# Substitutions in a minibinder against ribosomal protein L11 methyltransferase

The target was the 50S ribosomal protein L11 methyltransferase from unclassified Anaerolineae, possibly a single domain of it.

Target sequence: MKLGANFALGVDTDEAAVKVSRENADVNGIAAGQFTLGIGSVPEILEGRFGVRSAPLVLANILAPVIIRLFDDGLADLVAPGGVLILSGILQEQVESVVSAAQAHGMELIEKKQMGDWVALLVQDSRVEDQDQSRITNHDSRISIL

Starting binder: SEELRQAIRDVVESLPPGIKPPGVTREEFYQANRVHIALLYRVMSGGEVDEEDVDRLADEYVERDYERSRRR

Predicted starting complex, target first:
């Protein structure tokens, strides 16, 4: 394995869901060495339980009230400098509350994608000055929360 | 381009498979995941794949995942 090689970390607080996800990954032939699944959420990642504390791409595909709570737990800190966070599981009427939570934690909305009543949001640390160079950065390493 | 589409598909298929959370209908889960995957395709492609193509790729992915979940 190369130093600085790509990784994928997925976490869920439900042990049964993690077990099913491992079984599905094995059936689909996904290489175990590039793919880590663990039991936990944001605090467990930040304490280093899974060997990484941040990534250039972070995915939170869970319901909006949980996303808002995760910001209080440090979700924005999982995003490496110049990285991005994708938020989903959001109904159109919940967008304002989720964006407000992101802004309260130093992130700004870059893009909104809507299909029907469901929304996904792309957010980024608002304090990053040279976003263009950071946006060219490879997004192959990632953290997924659900 | 076919090479770009295959590269994006490889990355998306490396994501942990989603499990429908309690209190969400199967249709709600399908629709929420659809938009999630579409945005992911757009981000991973750096905007090189247009909107209709990202929507179609997302539909193809979640249709496969939805069909598999029904058979389990």
């Amino acid at each position: 394995m190369k130093l600085g090689a790509n990784f994928a970390l997925g976490v869920d607080t439900d042990e049964a869901a993690v077990k099913v996800s491992r079984e599905n990954a094995d059936v689909n032939g996904i290489a175990a060495g590039q793919f880590t699944l663990g039991i936990g959420s944001v605090p467990e990642i930040l304490e280093g339980r899974f060997g990484v504390r941040s990534a250039p791409l972070v995915l939170a595909n869970i319901l909006a009230p949980v996303i808002i709570r995760l910001f209080d737990d440090g979700l924005a800190d999982l995003v490496a400098p110049g990285g991005v966070l994708i938020l989903s599981g959001i109904l159109q009427e919940q967008v304002e509350s989720v964006v407000s939570a992101a802004q309260a934690h130093g992130m700004e909305l870059i893009e909104k994608k809507q299909m029907g009543d469901w929304v996904a949001l792309l957010v980024q640390d608002s304090r990053v000055e040279d976003q263009d160079q950071s946006r060219i950065t490879n997004h192959d390493s990632r953290i997924s929360i659900l | 381009s076919e090479e770009l589409r295959q590269a994006i598909r490889d990355v998306v298929e490396s994501l942990p498979p989603g499990i429908k959370p309690p209190g969400v209908t199967r249709e709600e889960f399908y629709q929420a995941n659809r938009v999630h995957i579409a945005l992911l395709y757009r981000v991973m492609s750096g905007g090189e794949v247009d909107e209709e193509d990202v929507d179609r790729l997302a539909d193809e992915y979640v249709e496969r995942d939805y069909e598999r979940s029904r058979r389990r």

All structures and binding effects here are computed estimates that would need confirming by experiment.

## 1. K20L

Binder K20, in a loop, had no stable contact with the target. With K20L, the binder was predicted to hold the target more firmly, and this mutant became the current lead. The leucine packed against target W118, and the pose shifted, bringing binder E13 to target N28. Covering an aromatic ring with a nonpolar side chain probably helped.

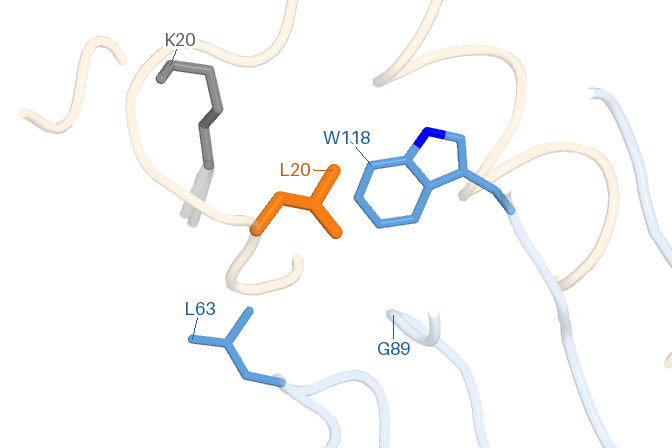
K20L near target L63, G89 and W118, with the old binder laid onto the new pose; the old side chain is gray, the new one orange and the target's residues blue. Each close-up shows one of several predicted models, with close polar atoms joined by dashes; only those that persist from model to model count as bonds in the text.

## 2. E13F + L39E

Binder E13, in helix 1, touched target N28, while L39, in helix 2, lay against target I86, E111, K113, A120, L121 and L122. Of the current lead and this mutant, the better predicted binder was the lead, by far. The mutant could not be placed reliably on the target. The likelier cause was a carboxylate forced into a largely hydrophobic site beside an acidic residue.

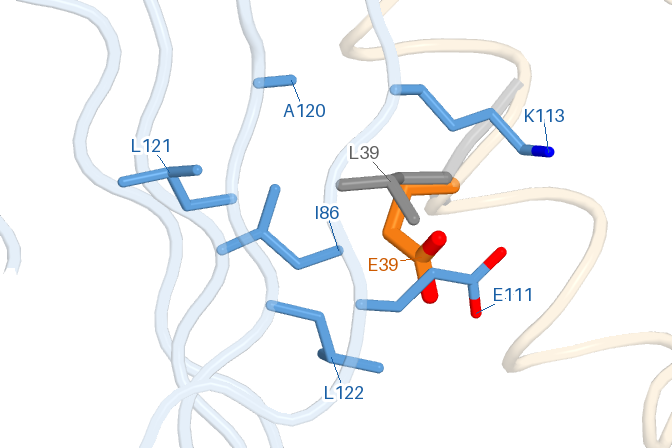
L39E, laid onto the earlier design's pose, among target I86, E111, K113 and L122.

## 3. L20Q + Q31F

Binder L20 rested on target W118, and Q31, in helix 2, on target M115. This mutant showed a large loss in predicted affinity. F31 still reached M115, but Q20 made no lasting contact, and binder I19 left target I62 and L63. Weaker hydrophobic anchoring of the loop was a plausible cause, although neither substitution was tested alone.

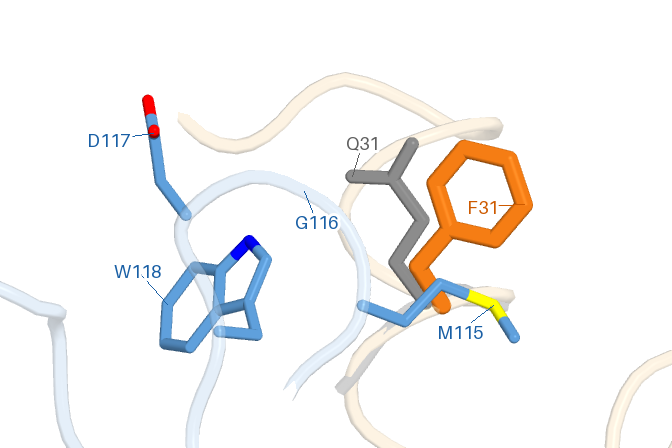
Q31F beside target M115, G116, D117 and W118.

## 4. P16Y + L20I

In the binder's loop, P16 touched target S21 and L146, and L20 touched target W118. When both were replaced, predicted binding went down sharply. Y16 only grazed S21, I20 missed W118, and binder I19 again lost target I62 and L63. Hydrophobicity alone seemed insufficient: isoleucine branches closer to the backbone than leucine, and removing proline may have loosened the loop.

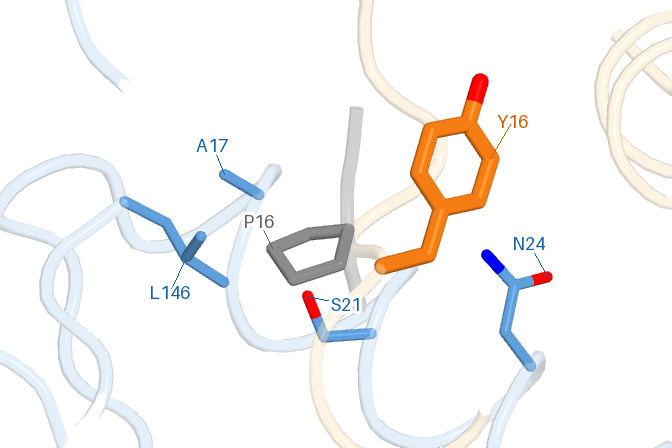
P16Y near target A17, S21, N24 and L146.

## 5. D10N + Q31E

Binder D10, in helix 1, brushed target I30, and Q31 packed against target M115. With D10N + Q31E, the binder held the target much less firmly in the model. N10 made no steady contact, and E31 gave up M115 for a faint touch on target W118. The pose shifted, pulling binder I19 off target I62 and L63. A negative charge may suit this nonpolar patch poorly, particularly with target D117 nearby.

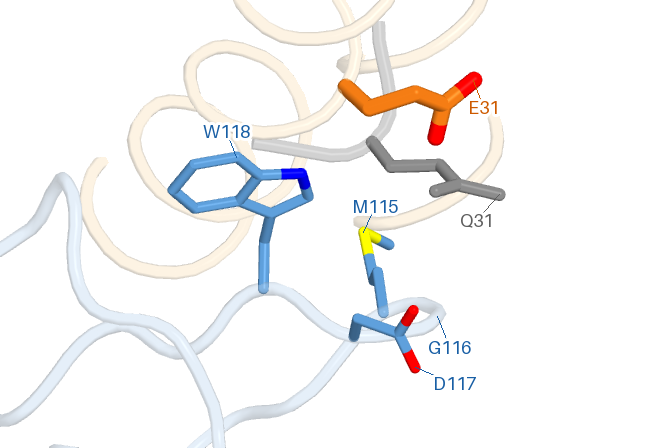
Q31E beside target M115, D117 and W118.

## 6. A38E

Binder A38, in helix 2, sat against target K113. Between the current lead and A38E, the prediction strongly favored the lead. No dependable bound arrangement emerged for the mutant. Glutamate beside lysine might suggest a salt bridge, but this single substitution implied that the site lacked room for it or could not accommodate its charge.

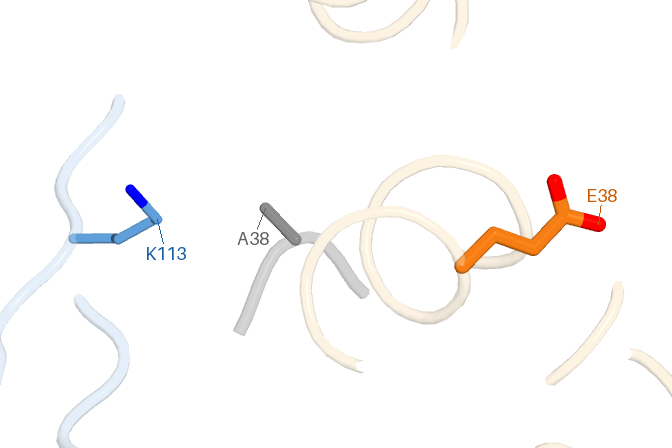
A38E, laid onto the earlier design's pose, next to target K113.

## 7. M44L + D65N

Binder M44, in helix 2, packed against target H139, and D65, in helix 3, skimmed target N24. The mutant showed a gain in predicted affinity and became the current lead. L44 lightly touched target L57, while N65 stayed marginal at N24. Elsewhere, binder D10 gained a backbone hydrogen bond to target R142 and binder V11 met target L59, though other contacts lapsed. The contacts did not clearly explain the gain.

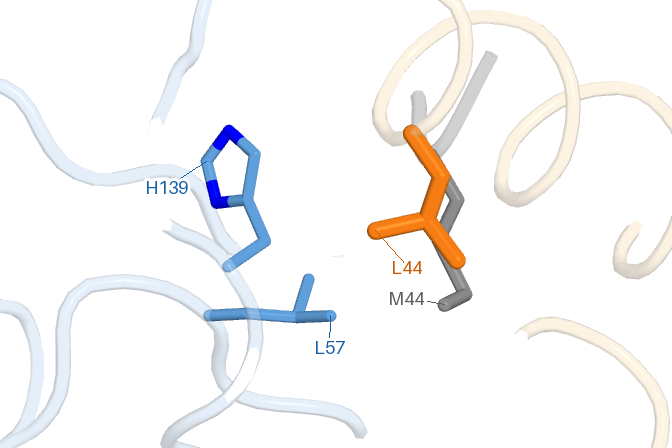
M44L between target L57 and H139.

## 8. R34G + L44S

In binder helix 2, R34 lay on target M115 and L44 grazed target L57. Making these substitutions sent predicted binding steeply down. The mutant's position on the target was left uncertain. Glycine removes a side chain and tends to destabilize helices, while serine offers little to a hydrophobic surface, so either could have been responsible.

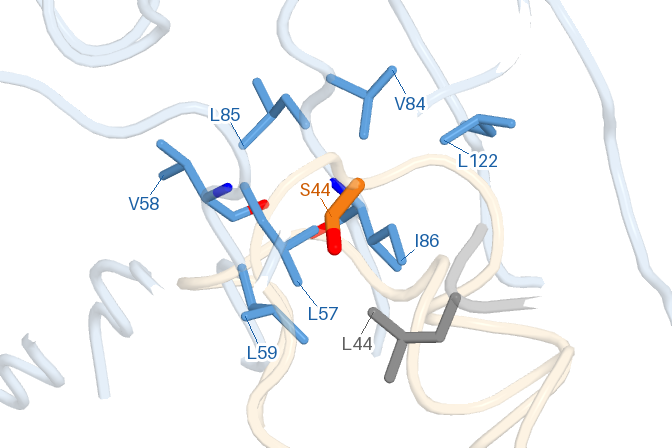
L44S, laid onto the earlier design's pose, near target L57, L59, V84 and I86.

## 9. E13F + L39I

Binder E13 hydrogen-bonded to target N28, and L39 occupied the site around target I86, A120 and L122. With E13F + L39I, the binder was predicted to hold the target about as firmly, so the lead was retained. F13 still met N28, now bonding through backbone, and I39 kept the leucine's partners except target E111. That E13F was tolerated here pointed to L39E as the main problem in mutant 2.

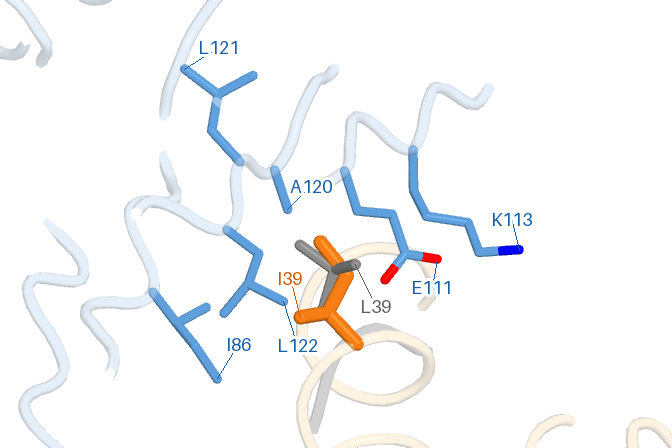
L39I among target I86, E111, K113, A120 and L122.

## 10. Q31L + L39Y

Binder Q31 touched target M115 and W118, and L39 filled its site beside target I86 and L122. Of the two designs, the current lead was by far the better predicted binder. Modelling gave no trustworthy complex for the mutant. Tyrosine may have been too bulky at 39, although losing Q31 could also have mattered.

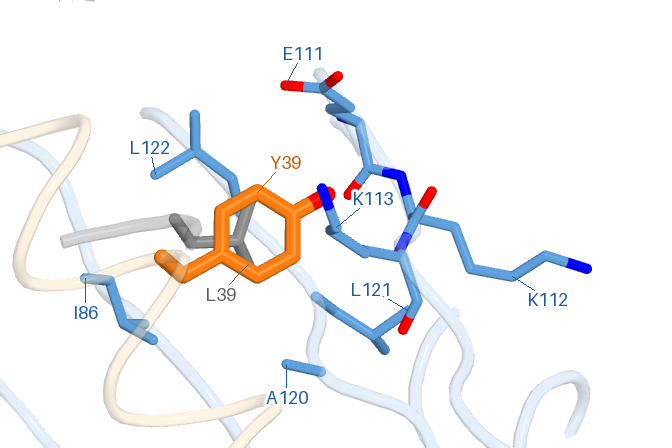
L39Y with target I86, K112, K113 and L122.

## 11. V43F + L44A

Binder V43, in helix 2, packed against target V84, L122 and I136, while L44 just reached target L57. The mutant showed a loss in predicted affinity. F43 touched L57 and V84 instead, A44 made no stable contact, and binder L40 lost target I86. A larger residue apparently did not compensate for a smaller neighbor, and may have unseated this end of the helix.

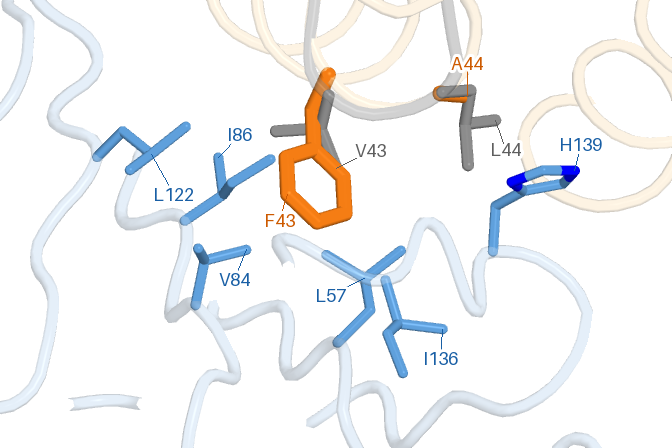
V43F + L44A near target L57, V84, L122 and I136.

## 12. R42M + D53E

Binder R42, in helix 2, formed a salt bridge with target E111, whereas D53, in helix 3, had no regular target partner. With both replaced, predicted binding went up, and the mutant became the current lead. M42 packed against E111 without the salt bridge, and E53 remained out of contact. Binder V24 gained target W118, and binder N33 hydrogen-bonded to target N61. Exposed salt bridges often contribute little, so better seating may have outweighed the loss, but neither substitution could be credited alone.

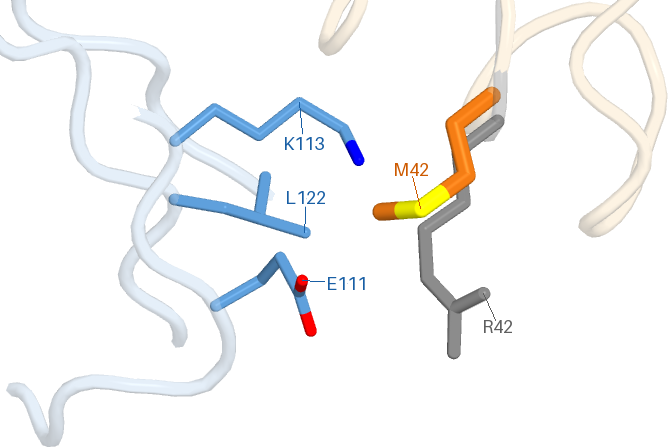
R42M beside target E111, K113 and L122.

## 13. V35A + L39Y

Binder V35, in helix 2, contacted target K113, Q114, M115, V119 and A120, next to the site held by binder L39. With V35A + L39Y, the modelled hold on the target was much weaker. A35 kept only K113. Y39 added hydrogen bonds to the backbone of target K112 and K113, but binder Y30, L40 and M42 lost packing contacts. The new bonds seemingly could not repay the lost nonpolar fit.

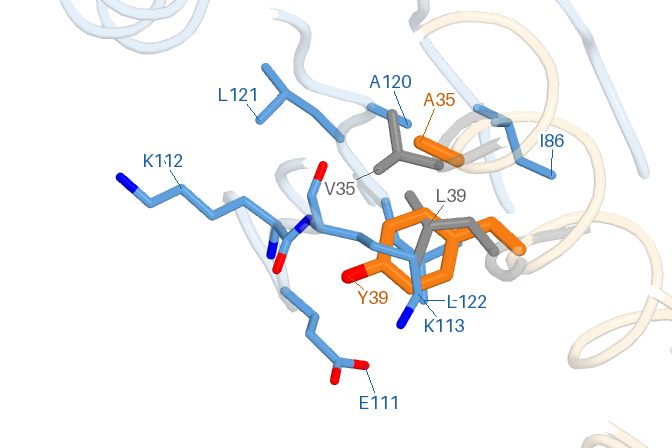
V35A + L39Y near target I86, K112, K113 and A120.

## 14. L39I + R68Y

Binder L39 sat among target I86, E111 and L122, and R68, in helix 3, brushed target V20 and N24. Neither the current lead nor this mutant was clearly the better predicted binder, and the lead stayed. I39 again lost only E111, while Y68 packed against target A17 and V20. As in mutant 9, an aliphatic residue of leucine's size appeared acceptable at 39.

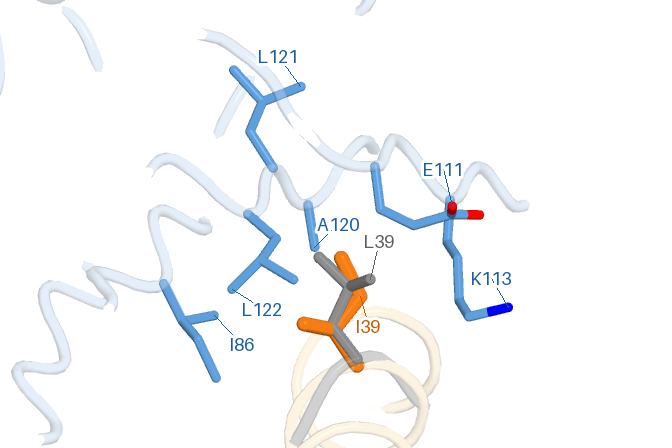
L39I against target I86, A120, L121 and L122.

## 15. L44Q + R72N

Binder L44 now rested on target H139, and the terminal R72 formed salt bridges with target D12 and D14 and touched target A17. The mutant showed a drop in computed affinity. Q44 only skimmed target L57 and H139, and N72 had no persistent contact. Losing either the charge pairing or the nonpolar packing could have accounted for this.

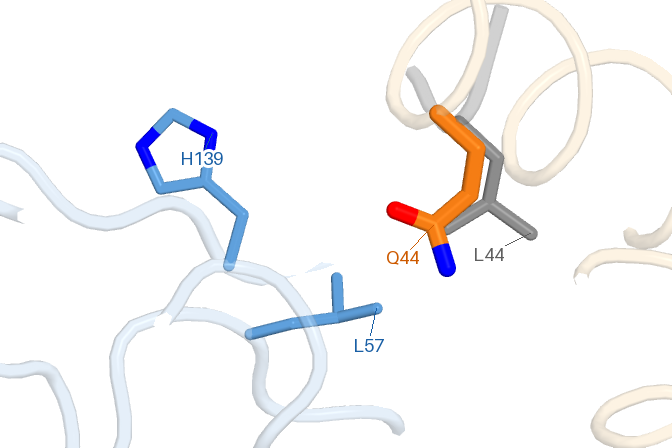
L44Q near target L57 and H139.

## 16. N33H + V43F

In binder helix 2, N33 hydrogen-bonded to target N61, while V43 packed against target V84 and L122 and made a backbone hydrogen bond to target H139. These substitutions brought predicted binding down. H33 kept the bond to N61. F43 added packing on target L57 and H139 but lost the backbone bond, and binder V35 left target M115. Together with mutant 11, this suggested that phenylalanine was too large at 43, though it was never tested alone.

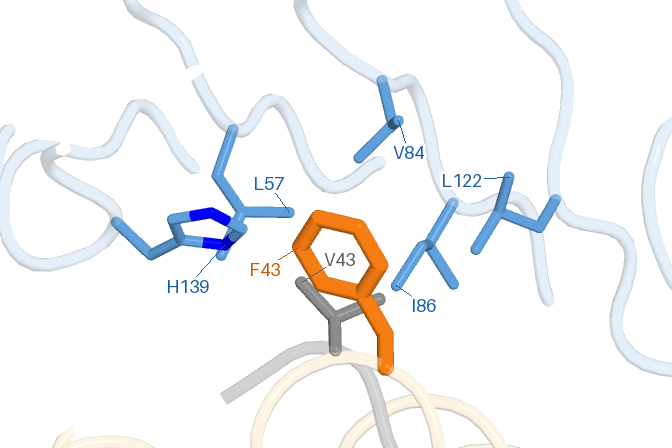
V43F among target L57, V84, L122 and H139.

## What the predictions favor

The best design was mutant 12, carrying K20L + R42M + M44L + D53E + D65N. Its interface was modelled with confidence, and it was predicted to bind far better than the starting design.

Final binder: SEELRQAIRDVVESLPPGILPPGVTREEFYQANRVHIALLYMVLSGGEVDEEEVDRLADEYVERNYERSRRR

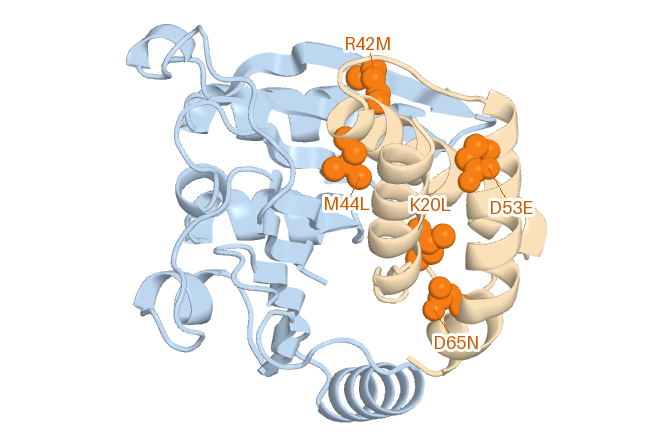
The whole final complex, with the target pale blue, the binder pale orange and the side chains that differ from the start as orange spheres.

Binder helix 2 carried most of the interface. The predictions favor compact nonpolar side chains along it: valine at 35 against target K113 to M115, alanine at 38, leucine or isoleucine at 39 against target I86, A120 and L122, valine at 43 and leucine at 44. Methionine served at 42 without a salt bridge. Binder N33 and H36 supplied hydrogen bonds to target N61 and S88, although H36 was never varied.

Target W118 was a second focus, and leucine at binder 20 was the only favorable substitution tested alone. The predictions also support keeping binder P16, Q31, R34 and R72, with the caution that each was changed only alongside another residue.

They argue against glutamate at binder 38 or 39 and, less conclusively, against aromatic bulk at 39 or 43, alanine at 35, small or polar residues at 44, and glutamine or isoleucine at 20. On this target, a close nonpolar fit appeared to matter more than additional contacts.